# An antibody against a bacterial HIT domain-containing protein

An arginine sits on a loop of the target, a bacterial HIT domain-containing protein, with several glutamates close by in the sequence. The binder facing this patch is an antibody Fv.

Target sequence: MTCIFCQILARELPGEILYEDEDLGVIRDVNPEAPVHLLIIPKRHFDSMNSLDEKTAQIAAKMFLAAKKMAEAHGIQSGYKVLINNGMGAGQQVRHLHMHLMGGWERRQGRR

Starting antibody: VH: EVQLQESGAELMKPGASVKISCKATGYNLANYWLEWIKQRPGHSLEWIGEILPKFGKTYYNEKVKGKVTFTADASSNTAYMQLSSLTSEDSAVYYCARFSKEGYYWGQGTTLTVSS VL: DIELTQSPATLSVTPGDSVSLSCRASQSVDDQLHWYQQKSHESPRLLIKYANKLLSGIPSRFSGSGSGTDFTLSINSVETEDFGVYFCQQRFSRVRTFGGGTKLDIK

Backbone model:
């Protein structure tokens, strides 16, 4: 069954794609939990981290480098969070591996 | 019902510029990606690029860098592709198209002939 | 760019024959492989999305299979209206690419 992230990256559904290379697409979260909230999404469909194996695990490194690049591009390099909700029990709402990149809170406290 | 209506055939001289239009009906053009596709006689289809008008986002095939420009006009619900510095290699049928959940909507094609 | 290689280039058949058309990708495109029919002087017509999802209004004699790099379009009992050119397209990469086509001709 075709997932919403696959459909967005394939242009079947509307959505601004902020960054795209051979392996990844980056979009904004439609329900942001931070002033900057981006989703880093492999173009290849993996249901979650449980779908990775030794041959495909390299995507994780690319996702981290993309997070670093996007953090700089969006002015949050001094402080940001990355997280993956793996499985419905951990709050994964779309069954396609994706990394949340969040930041841009006021510099006063930083921690949440 | 979704329809894409392209402008009519064009006969152009080398070095000129041409602007092909694609008028959408049945949906708001600004909210969806629109693709442009080239087909030379006897050749397969070649993706030229795409535009998402709401955000001013465009992507072009590297092969057409500097050759094409996409624009759109929300008031007329019409997208445009401009080709510049025309050569015989630009002679082709040009389609606009929208990939969607319901299908893949194509314009009828605009035949461009570039001859000296 | 992801290259799609279609074979055979031409397939001559008699109505009623069953046929399979091949599309091979130079790298994995997951299930992001779509099949189109194009008749003379017409725009392409989408038949199958995501390797095997038959579009509404397309006859059930059409089917698709495969994933990753190897894909097949099958037509059970070809009818005279099926003659034309068949293309595959991948939409996995930003630059979408099409195969060279398979021409389905009457024998």
């Amino acid at each position: 069954m075709t997932c919403i992230f696959c459909q967005i990256l394939a242009r079947e559904l509307p959505g601004e794609i902020l960054y795209e290379d051979e392996d990844l697409g980056v979009i904004r979260d439609v329900n942001p939990e931070a002033p900057v909230h981006l989703l880093i999404i492999p173009k290849r469909h993996f249901d979650s981290m449980n779908s990775l194996d030794e041959k495909t695990a390299q995507i994780a490194a690319k996702m981290f480098l993309a997070a670093k690049k996007m953090a700089e591009a969006h002015g949050i390099q001094s402080g940001y969070k990355v997280l993956i909700n793996n499985g419905m029990g951990a709050g994964q709402q779309v069954r396609h591996l994706h990394m949340h990149l969040m930041g841009g809170w006021e510099r006063r406290q930083g921690r949440r | 019902e979704v329809q894409l209506q392209e402008s009519g055939a064009e006969l152009m001289k080398p070095g000129a510029s041409v602007k092909i239009s694609c008028k959408a009906t049945g949906y708001n053009l600004a909210n969806y990606w629109l693709e442009w596709i080239k087909q030379r006689p006897g050749h397969s289809l070649e993706w030229i690029g795409e535009i998402l008008p709401k955000f001013g986002k465009t992507y072009y095939n590297e092969k057409v860098k500097g050759k094409v420009t996409f624009t759109a006009d929300a008031s007329s619900n019409t997208a445009y592709m401009q080709l510049s510095s025309l050569t015989s290699e630009d002679s082709a049928v040009y389609y606009c198209a929208r990939f969607s959940k319901e299908g893949y909507y194509w314009g009828q094609g605009t035949t461009l002939t570039v001859s000296s | 760019d992801i290259e799609l290689t279609q074979s055979p280039a031409t397939l001559s058949v008699t109505p009623g024959d069953s046929v399979s058309l091949s599309c091979r990708a130079s790298q994995s495109v997951d299930d992001q492989l779509h099949w189109y029919q194009q008749k003379s002087h017409e725009s392409p017509r989408l038949l199958i999305k995501y390797a095997n999802k038959l579009l509404s209004g397309i006859p059930s004699r059409f089917s698709g299979s495969g994933s990753g790099t190897d894909f097949t379009l099958s037509i059970n009992s070809v009818e005279t209206e099926d003659f034309g050119v068949y293309f595959c397209q991948q939409r996995f990469s930003r630059v979408r690419t099409f195969g060279g086509g398979t021409k389905l001709d009457i024998k």

Every structure and every effect on binding described here is computed, not measured. Antibody residues carry HC (heavy chain) or LC (light chain), and unprefixed residues belong to the target. Numbering is sequential along each chain. Each variant is built on the baseline, the best design so far, and its mutations are kept only where stated.

## Around Arg11 and its neighbours

HC Tyr32 rests against Pro14, and LC Arg96 lies against Arg11 despite their like charges. Would HC Tyr32Asn with LC Arg96Glu help or hurt the interaction?

The pair is predicted to hurt badly. An acid facing Arg11 sounds attractive, but no reliable complex emerges, and neither mutation can be blamed individually.

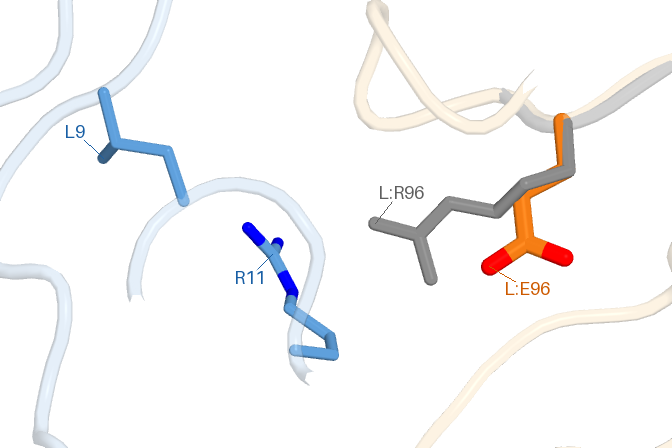
LC Arg96Glu, overlaid on the baseline's pose near Leu9 and Arg11, with the old side chain gray, the new one orange and target residues blue. Here and below, any dashes link polar atoms that lie close in one sampled model; the text counts only contacts that most of the models share.

LC Gln32 only grazes Cys6 and Ala10. What happens to binding in the LC Gln32Trp variant?

It is expected to stay about level. The indole settles against Leu9, Ala10 and Lys43, while LC Arg91 loses its hydrogen bond to the Ala10 backbone. Gain and loss may cancel.

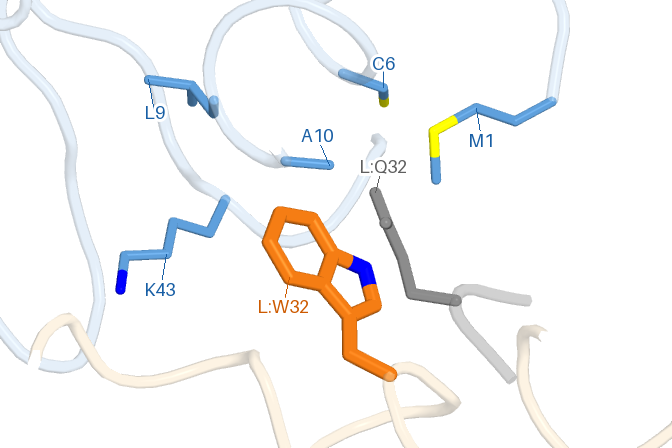
LC Gln32Trp among Met1, Cys6, Leu9, Ala10 and Lys43.

HC Tyr59 hydrogen-bonds to the Ile17 backbone, and LC Arg94 leans on Glu20. Is HC Tyr59Trp with LC Arg94Leu harmful or helpful to the complex?

Very harmful, according to the prediction, which cannot place the antibody with confidence. Losing a hydroxyl, losing a positive charge beside an acid, or both could be responsible.

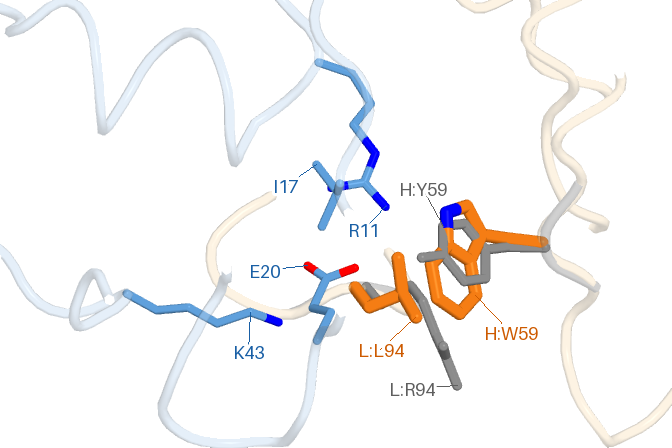
HC Tyr59Trp and LC Arg94Leu, overlaid on the baseline's pose near Arg11, Ile17, Glu20 and Lys43.

True or false: HC Tyr32Phe with LC Arg96Asp, at the positions touching Pro14 and Arg11, changes binding very little.

False; predicted binding deteriorates sharply, leaving no dependable structure. Both variants with an acid replacing LC Arg96 fare badly, which casts suspicion on the charge reversal, although both also remove HC Tyr32.

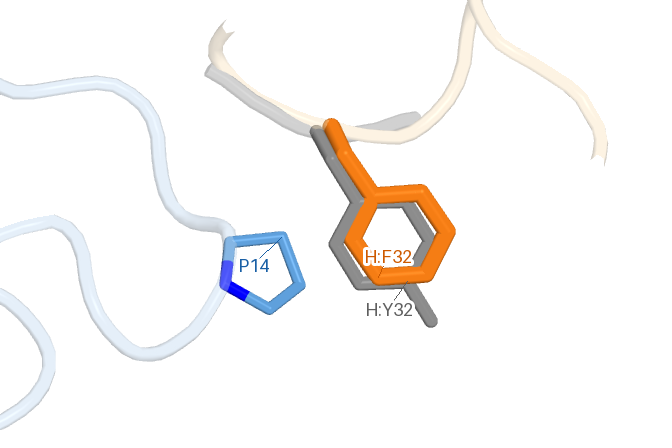
HC Tyr32Phe, overlaid on the baseline's pose beside Pro14.

HC Ser100, in CDR-H3, makes only glancing contact with Glu12. Put plainly, does HC Ser100Phe help or harm binding?

It harms modelled binding. The ring engages Glu12 no more than serine does, so the contacts leave the decline unexplained.

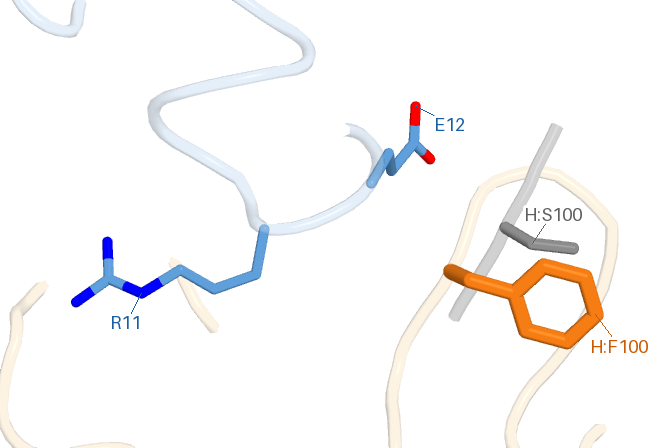
HC Ser100Phe near Arg11 and Glu12.

HC Trp33 lies against Arg11 and Ile17 and hydrogen-bonds to the Gly15 backbone. HC Phe55 touches Glu16, HC Lys101 touches Leu13, and LC Arg94 touches Glu20. What is the verdict on combining HC Trp33Asp, HC Phe55His, HC Lys101Arg and LC Arg94His?

Strongly detrimental in the model, with no trustworthy arrangement to inspect. Trading a broad aromatic surface for a small acid is a plausible cause, but any of the four could contribute.

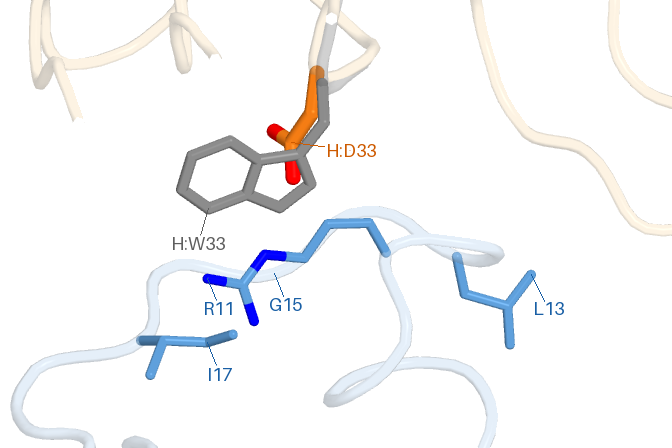
HC Trp33Asp, overlaid on the baseline's pose near Arg11, Leu13, Gly15 and Ile17.

## Beside Cys6 and along Gly15 to Ile17

LC Gln32 still skims Cys6 and Ala10. Would LC Gln32Lys help or hurt the interaction?

It is predicted to help, and this variant becomes the baseline. The lysine rests on Cys6. Elsewhere, HC Lys57 gains a salt bridge to Glu16, and LC Arg94 gains both a salt bridge to Glu20 and a hydrogen bond to its backbone. The benefit may therefore be partly indirect, through better seating against the target's acids.

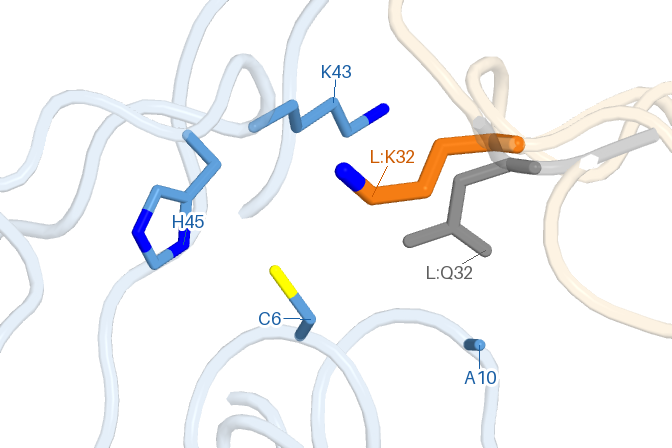
LC Gln32Lys among Cys6, Ala10, Lys43 and His45.

With LC Lys32 now against Cys6, what happens to binding in the LC Lys32Glu variant?

Computed binding falls steeply. The glutamate scarcely reaches Ala10, both new salt bridges vanish, and LC Asp30 loses its hydrogen bond to the His45 backbone. Added heavy-chain contacts with Glu16, Ile17 and Leu18 do not compensate. Since uncharged glutamine and tryptophan perform alike here, charge seems to matter more than size.

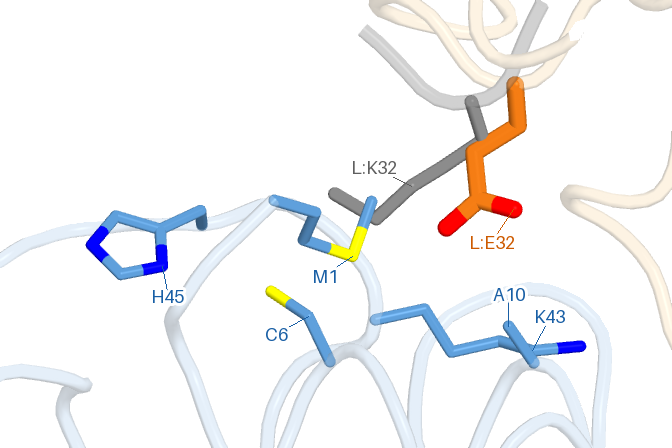
LC Lys32Glu among Met1, Cys6, Ala10, Lys43 and His45.

In this baseline, HC Trp33 touches Arg11 and hydrogen-bonds to the Gly15 backbone, while HC Phe55 lies on Glu16. Is HC Trp33Tyr with HC Phe55Tyr harmful or helpful?

Helpful, by prediction, and both mutations join the baseline. HC Tyr33 keeps the Arg11 contact, presses on Ile17 and hydrogen-bonds to that residue's backbone. HC Tyr55 stays on Glu16, joined by HC Leu52, though LC Arg94 loses its backbone bond to Glu20. A ring tipped with a hydroxyl may suit the mix of side chain and open backbone at Ile17, but neither mutation is tested alone.

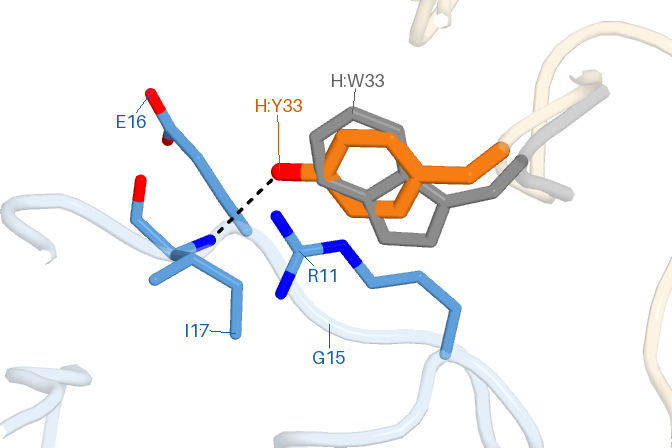
HC Trp33Tyr beside Arg11, Gly15, Glu16 and Ile17.

## The light-chain rim

LC Lys53, in CDR-L2, has no lasting contact with the target. True or false: LC Lys53Glu changes binding very little.

True, as modelled. The glutamate just brushes Thr2, probably too lightly for the reversed charge to count.

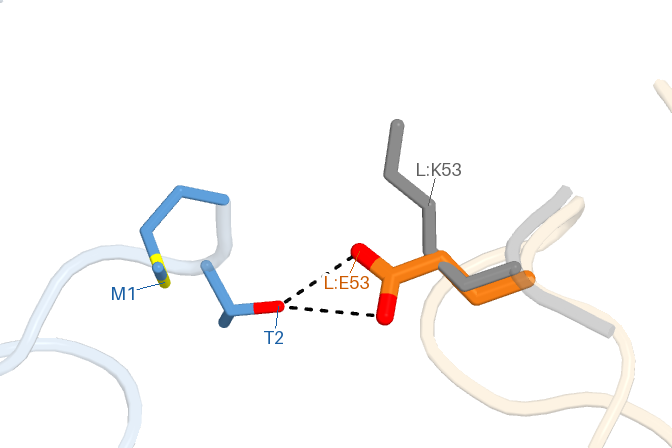
LC Lys53Glu near Met1 and Thr2.

LC Asp30 sits against Arg44 and hydrogen-bonds to the His45 backbone. In plain terms, does LC Asp30Tyr help or harm?

Neither, really; predicted binding is about the same. Tyrosine keeps the Arg44 contact but drops the hydrogen bond, and LC Lys32 leaves Cys6. This suggests that neither lost contact is essential.

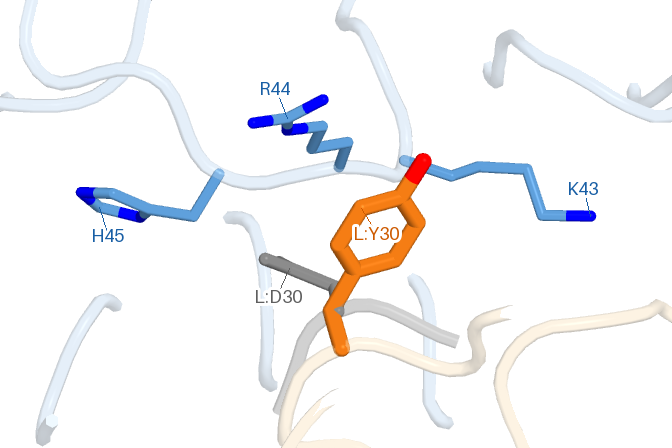
LC Asp30Tyr beside Lys43, Arg44 and His45.

## The heavy-chain loops and their surroundings

HC Tyr33 touches Arg11 and Ile17 and hydrogen-bonds to the Ile17 backbone. What is the verdict on HC Tyr33Met?

Highly detrimental to computed binding. Methionine still reaches Arg11 but gives up both interactions with Ile17, and the LC Phe92 backbone loses a hydrogen bond to Lys43. Tyrosine and tryptophan each offer a rigid ring and a hydrogen-bond donor, which a flexible thioether apparently cannot replace.

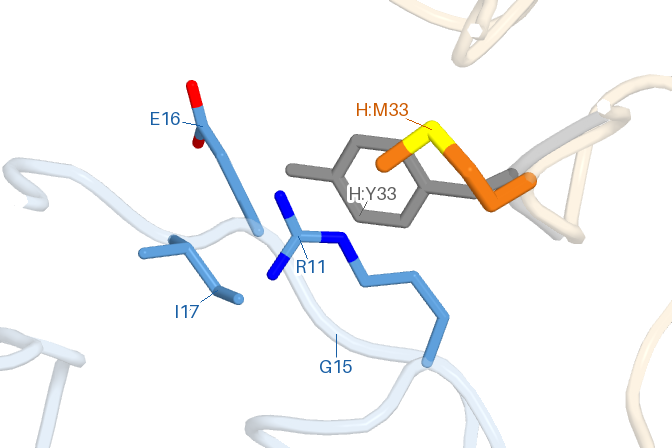
HC Tyr33Met beside Arg11, Gly15, Glu16 and Ile17.

HC Leu29 makes no consistent target contact, and HC Ser100 grazes Glu12. Would HC Leu29Val with HC Ser100Gly help or hurt?

Neither is expected. The valine also stays clear of the target and the glycine still grazes Glu12, so the trimmed atoms probably contribute little to the interface.

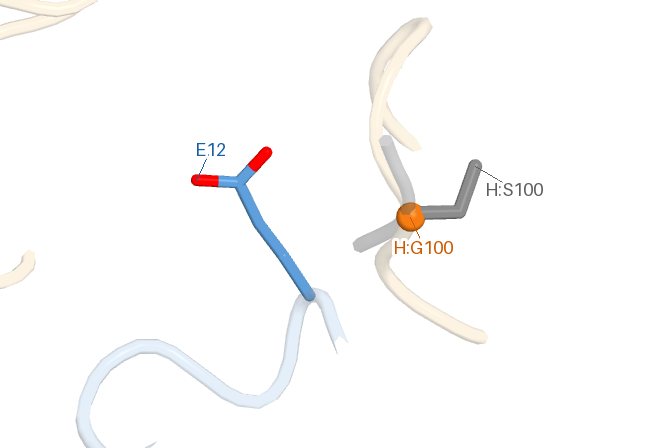
HC Ser100Gly near Glu12.

HC Ser100 borders Glu12, while LC Asp30 engages Arg44 and the His45 backbone. What happens to binding with HC Ser100Arg and LC Asp30Trp together?

It is predicted to go down. The arginine forms no salt bridge with Glu12. The tryptophan rests on Arg44, but the His45 bond and the contact between LC Lys32 and Cys6 disappear. LC Asp30Tyr tolerates those same losses, so bulk in place of HC Ser100 is the likelier cause, though it is not isolated here.

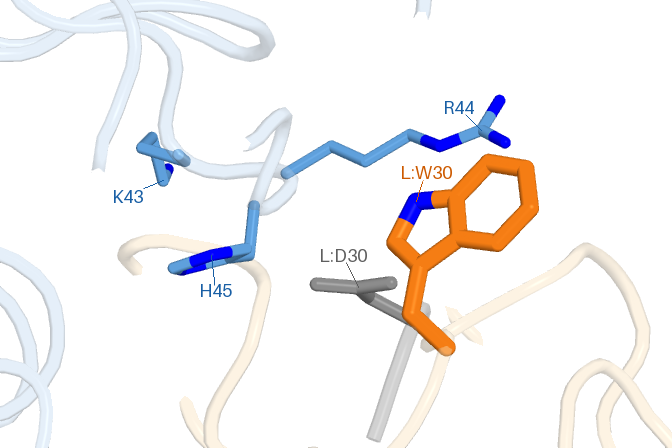
LC Asp30Trp beside Lys43, Arg44 and His45.

HC Glu50 forms a salt bridge with Arg11 while lying near the like-charged Glu20. HC Tyr55 touches Glu16, HC Phe99 covers Ala10 and Glu12, and LC Ser93 brushes Lys43. Is combining HC Glu50Asp, HC Tyr55Trp, HC Phe99Leu and LC Ser93Thr harmful or helpful?

Harmful, in the model. The shorter aspartate loses the salt bridge, the leucine retains only Glu12, and HC Tyr33 lets go of Ile17. The tryptophan spans Gly15 and Glu16, the threonine still brushes Lys43, and LC Asp30 gains a salt bridge to Arg44. The losses seem to outweigh such gains, with no single mutation clearly at fault.

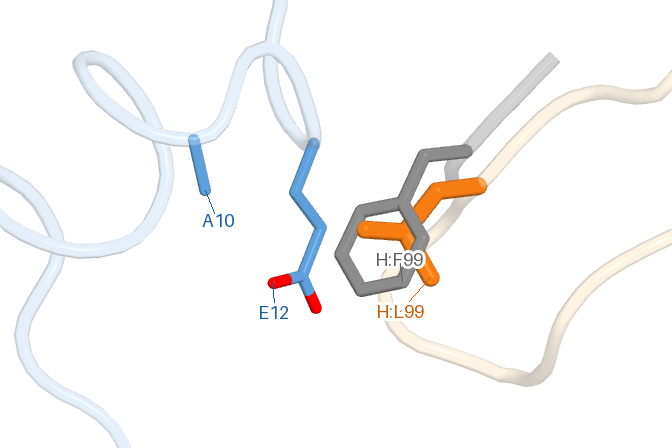
HC Phe99Leu beside Ala10 and Glu12.

True or false: HC Glu50Pro, which replaces the acid paired with Arg11 and close to Glu20, changes binding very little.

False; predicted binding deteriorates. Proline makes no stable target contact, and HC Tyr33 stops pressing on Ile17, although it gains a hydrogen bond to the Gly15 backbone and LC Arg96 gains one to the Ala10 backbone. The salt bridge is probably worth more than relief from repulsion by Glu20, and proline may also strain the backbone.

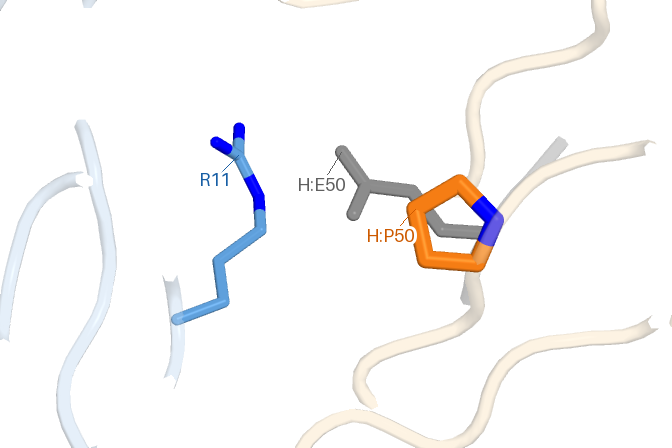
HC Glu50Pro near Arg11.

HC Ser100 grazes Glu12, HC Lys101 now only skims Gln7 and Glu12, and neither HC Gly103 nor LC Lys53 holds a target contact. Put plainly, do HC Ser100Gly, HC Lys101Pro, HC Gly103Thr and LC Lys53Glu together help or harm?

They help predicted binding, and all four are kept. The proline fits against Glu12, and LC Glu53 hydrogen-bonds to the Met1 backbone. The glycine still grazes Glu12, and the threonine stays clear. Glycine followed by proline may set CDR-H3 in a favorable shape, but the credit cannot be divided. LC Lys53Glu is neutral alone, as is HC Ser100Gly in its earlier pairing, so the other mutations or the combination likely matter.

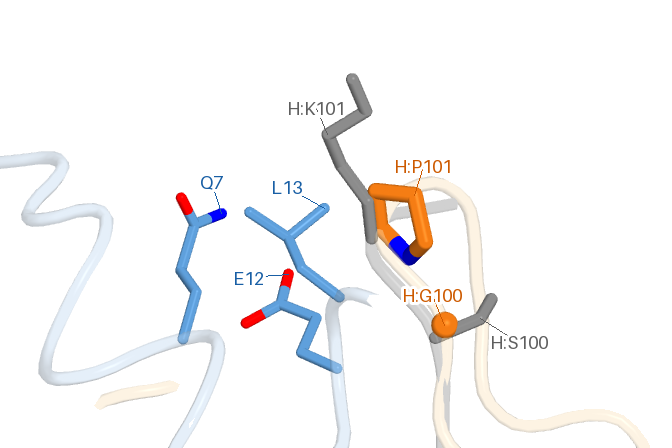
HC Lys101Pro and HC Ser100Gly near Gln7, Glu12 and Leu13.

## The whole interface

That variant is the best overall, with a confidently modelled interface and far better predicted binding than the starting antibody. It carries HC Trp33Tyr, HC Phe55Tyr, HC Ser100Gly, HC Lys101Pro, HC Gly103Thr, LC Gln32Lys and LC Lys53Glu.

Final antibody: VH: EVQLQESGAELMKPGASVKISCKATGYNLANYYLEWIKQRPGHSLEWIGEILPKYGKTYYNEKVKGKVTFTADASSNTAYMQLSSLTSEDSAVYYCARFGPETYYWGQGTTLTVSS VL: DIELTQSPATLSVTPGDSVSLSCRASQSVDDKLHWYQQKSHESPRLLIKYANELLSGIPSRFSGSGSGTDFTLSINSVETEDFGVYFCQQRFSRVRTFGGGTKLDIK

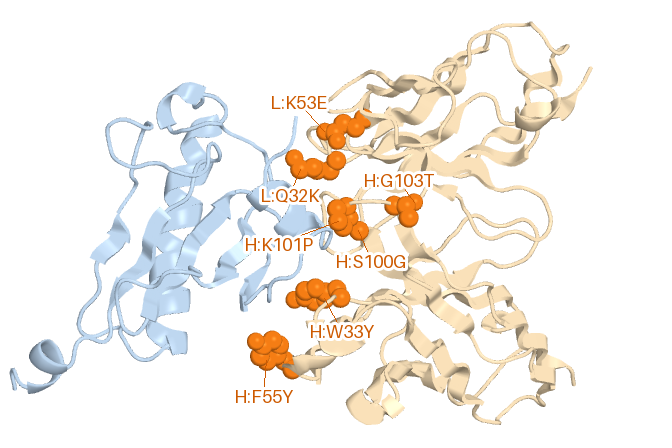
The final complex, with the target pale blue, the antibody pale orange and side chains that differ from the start as orange spheres.

At Arg11, the predictions favor an acid long enough to form a salt bridge, HC Glu50, and a hydrogen-bonding aromatic, HC Tyr33, that also holds Ile17. The target's glutamates each take a positive partner: LC Lys49 for Glu12, HC Lys57 for Glu16 and LC Arg94 for Glu20. Positive charge is also favored beside Cys6, at LC Lys32.

Rings supply much of the modelled packing. HC Phe99, HC Pro101 and LC Tyr50 meet Glu12, HC Tyr32 meets Pro14, HC Tyr55 meets Glu16, and LC Phe92 meets Lys43 and Arg44. LC positions 30 and 53 appear more tolerant of change.

The predictions disfavor glutamate at LC 32, methionine at HC 33, proline at HC 50 and bulk at HC 100, where serine or glycine fits. Less certainly, because the evidence comes from combined mutations, they argue against placing an acid at LC 96 or removing the arginine at LC 94.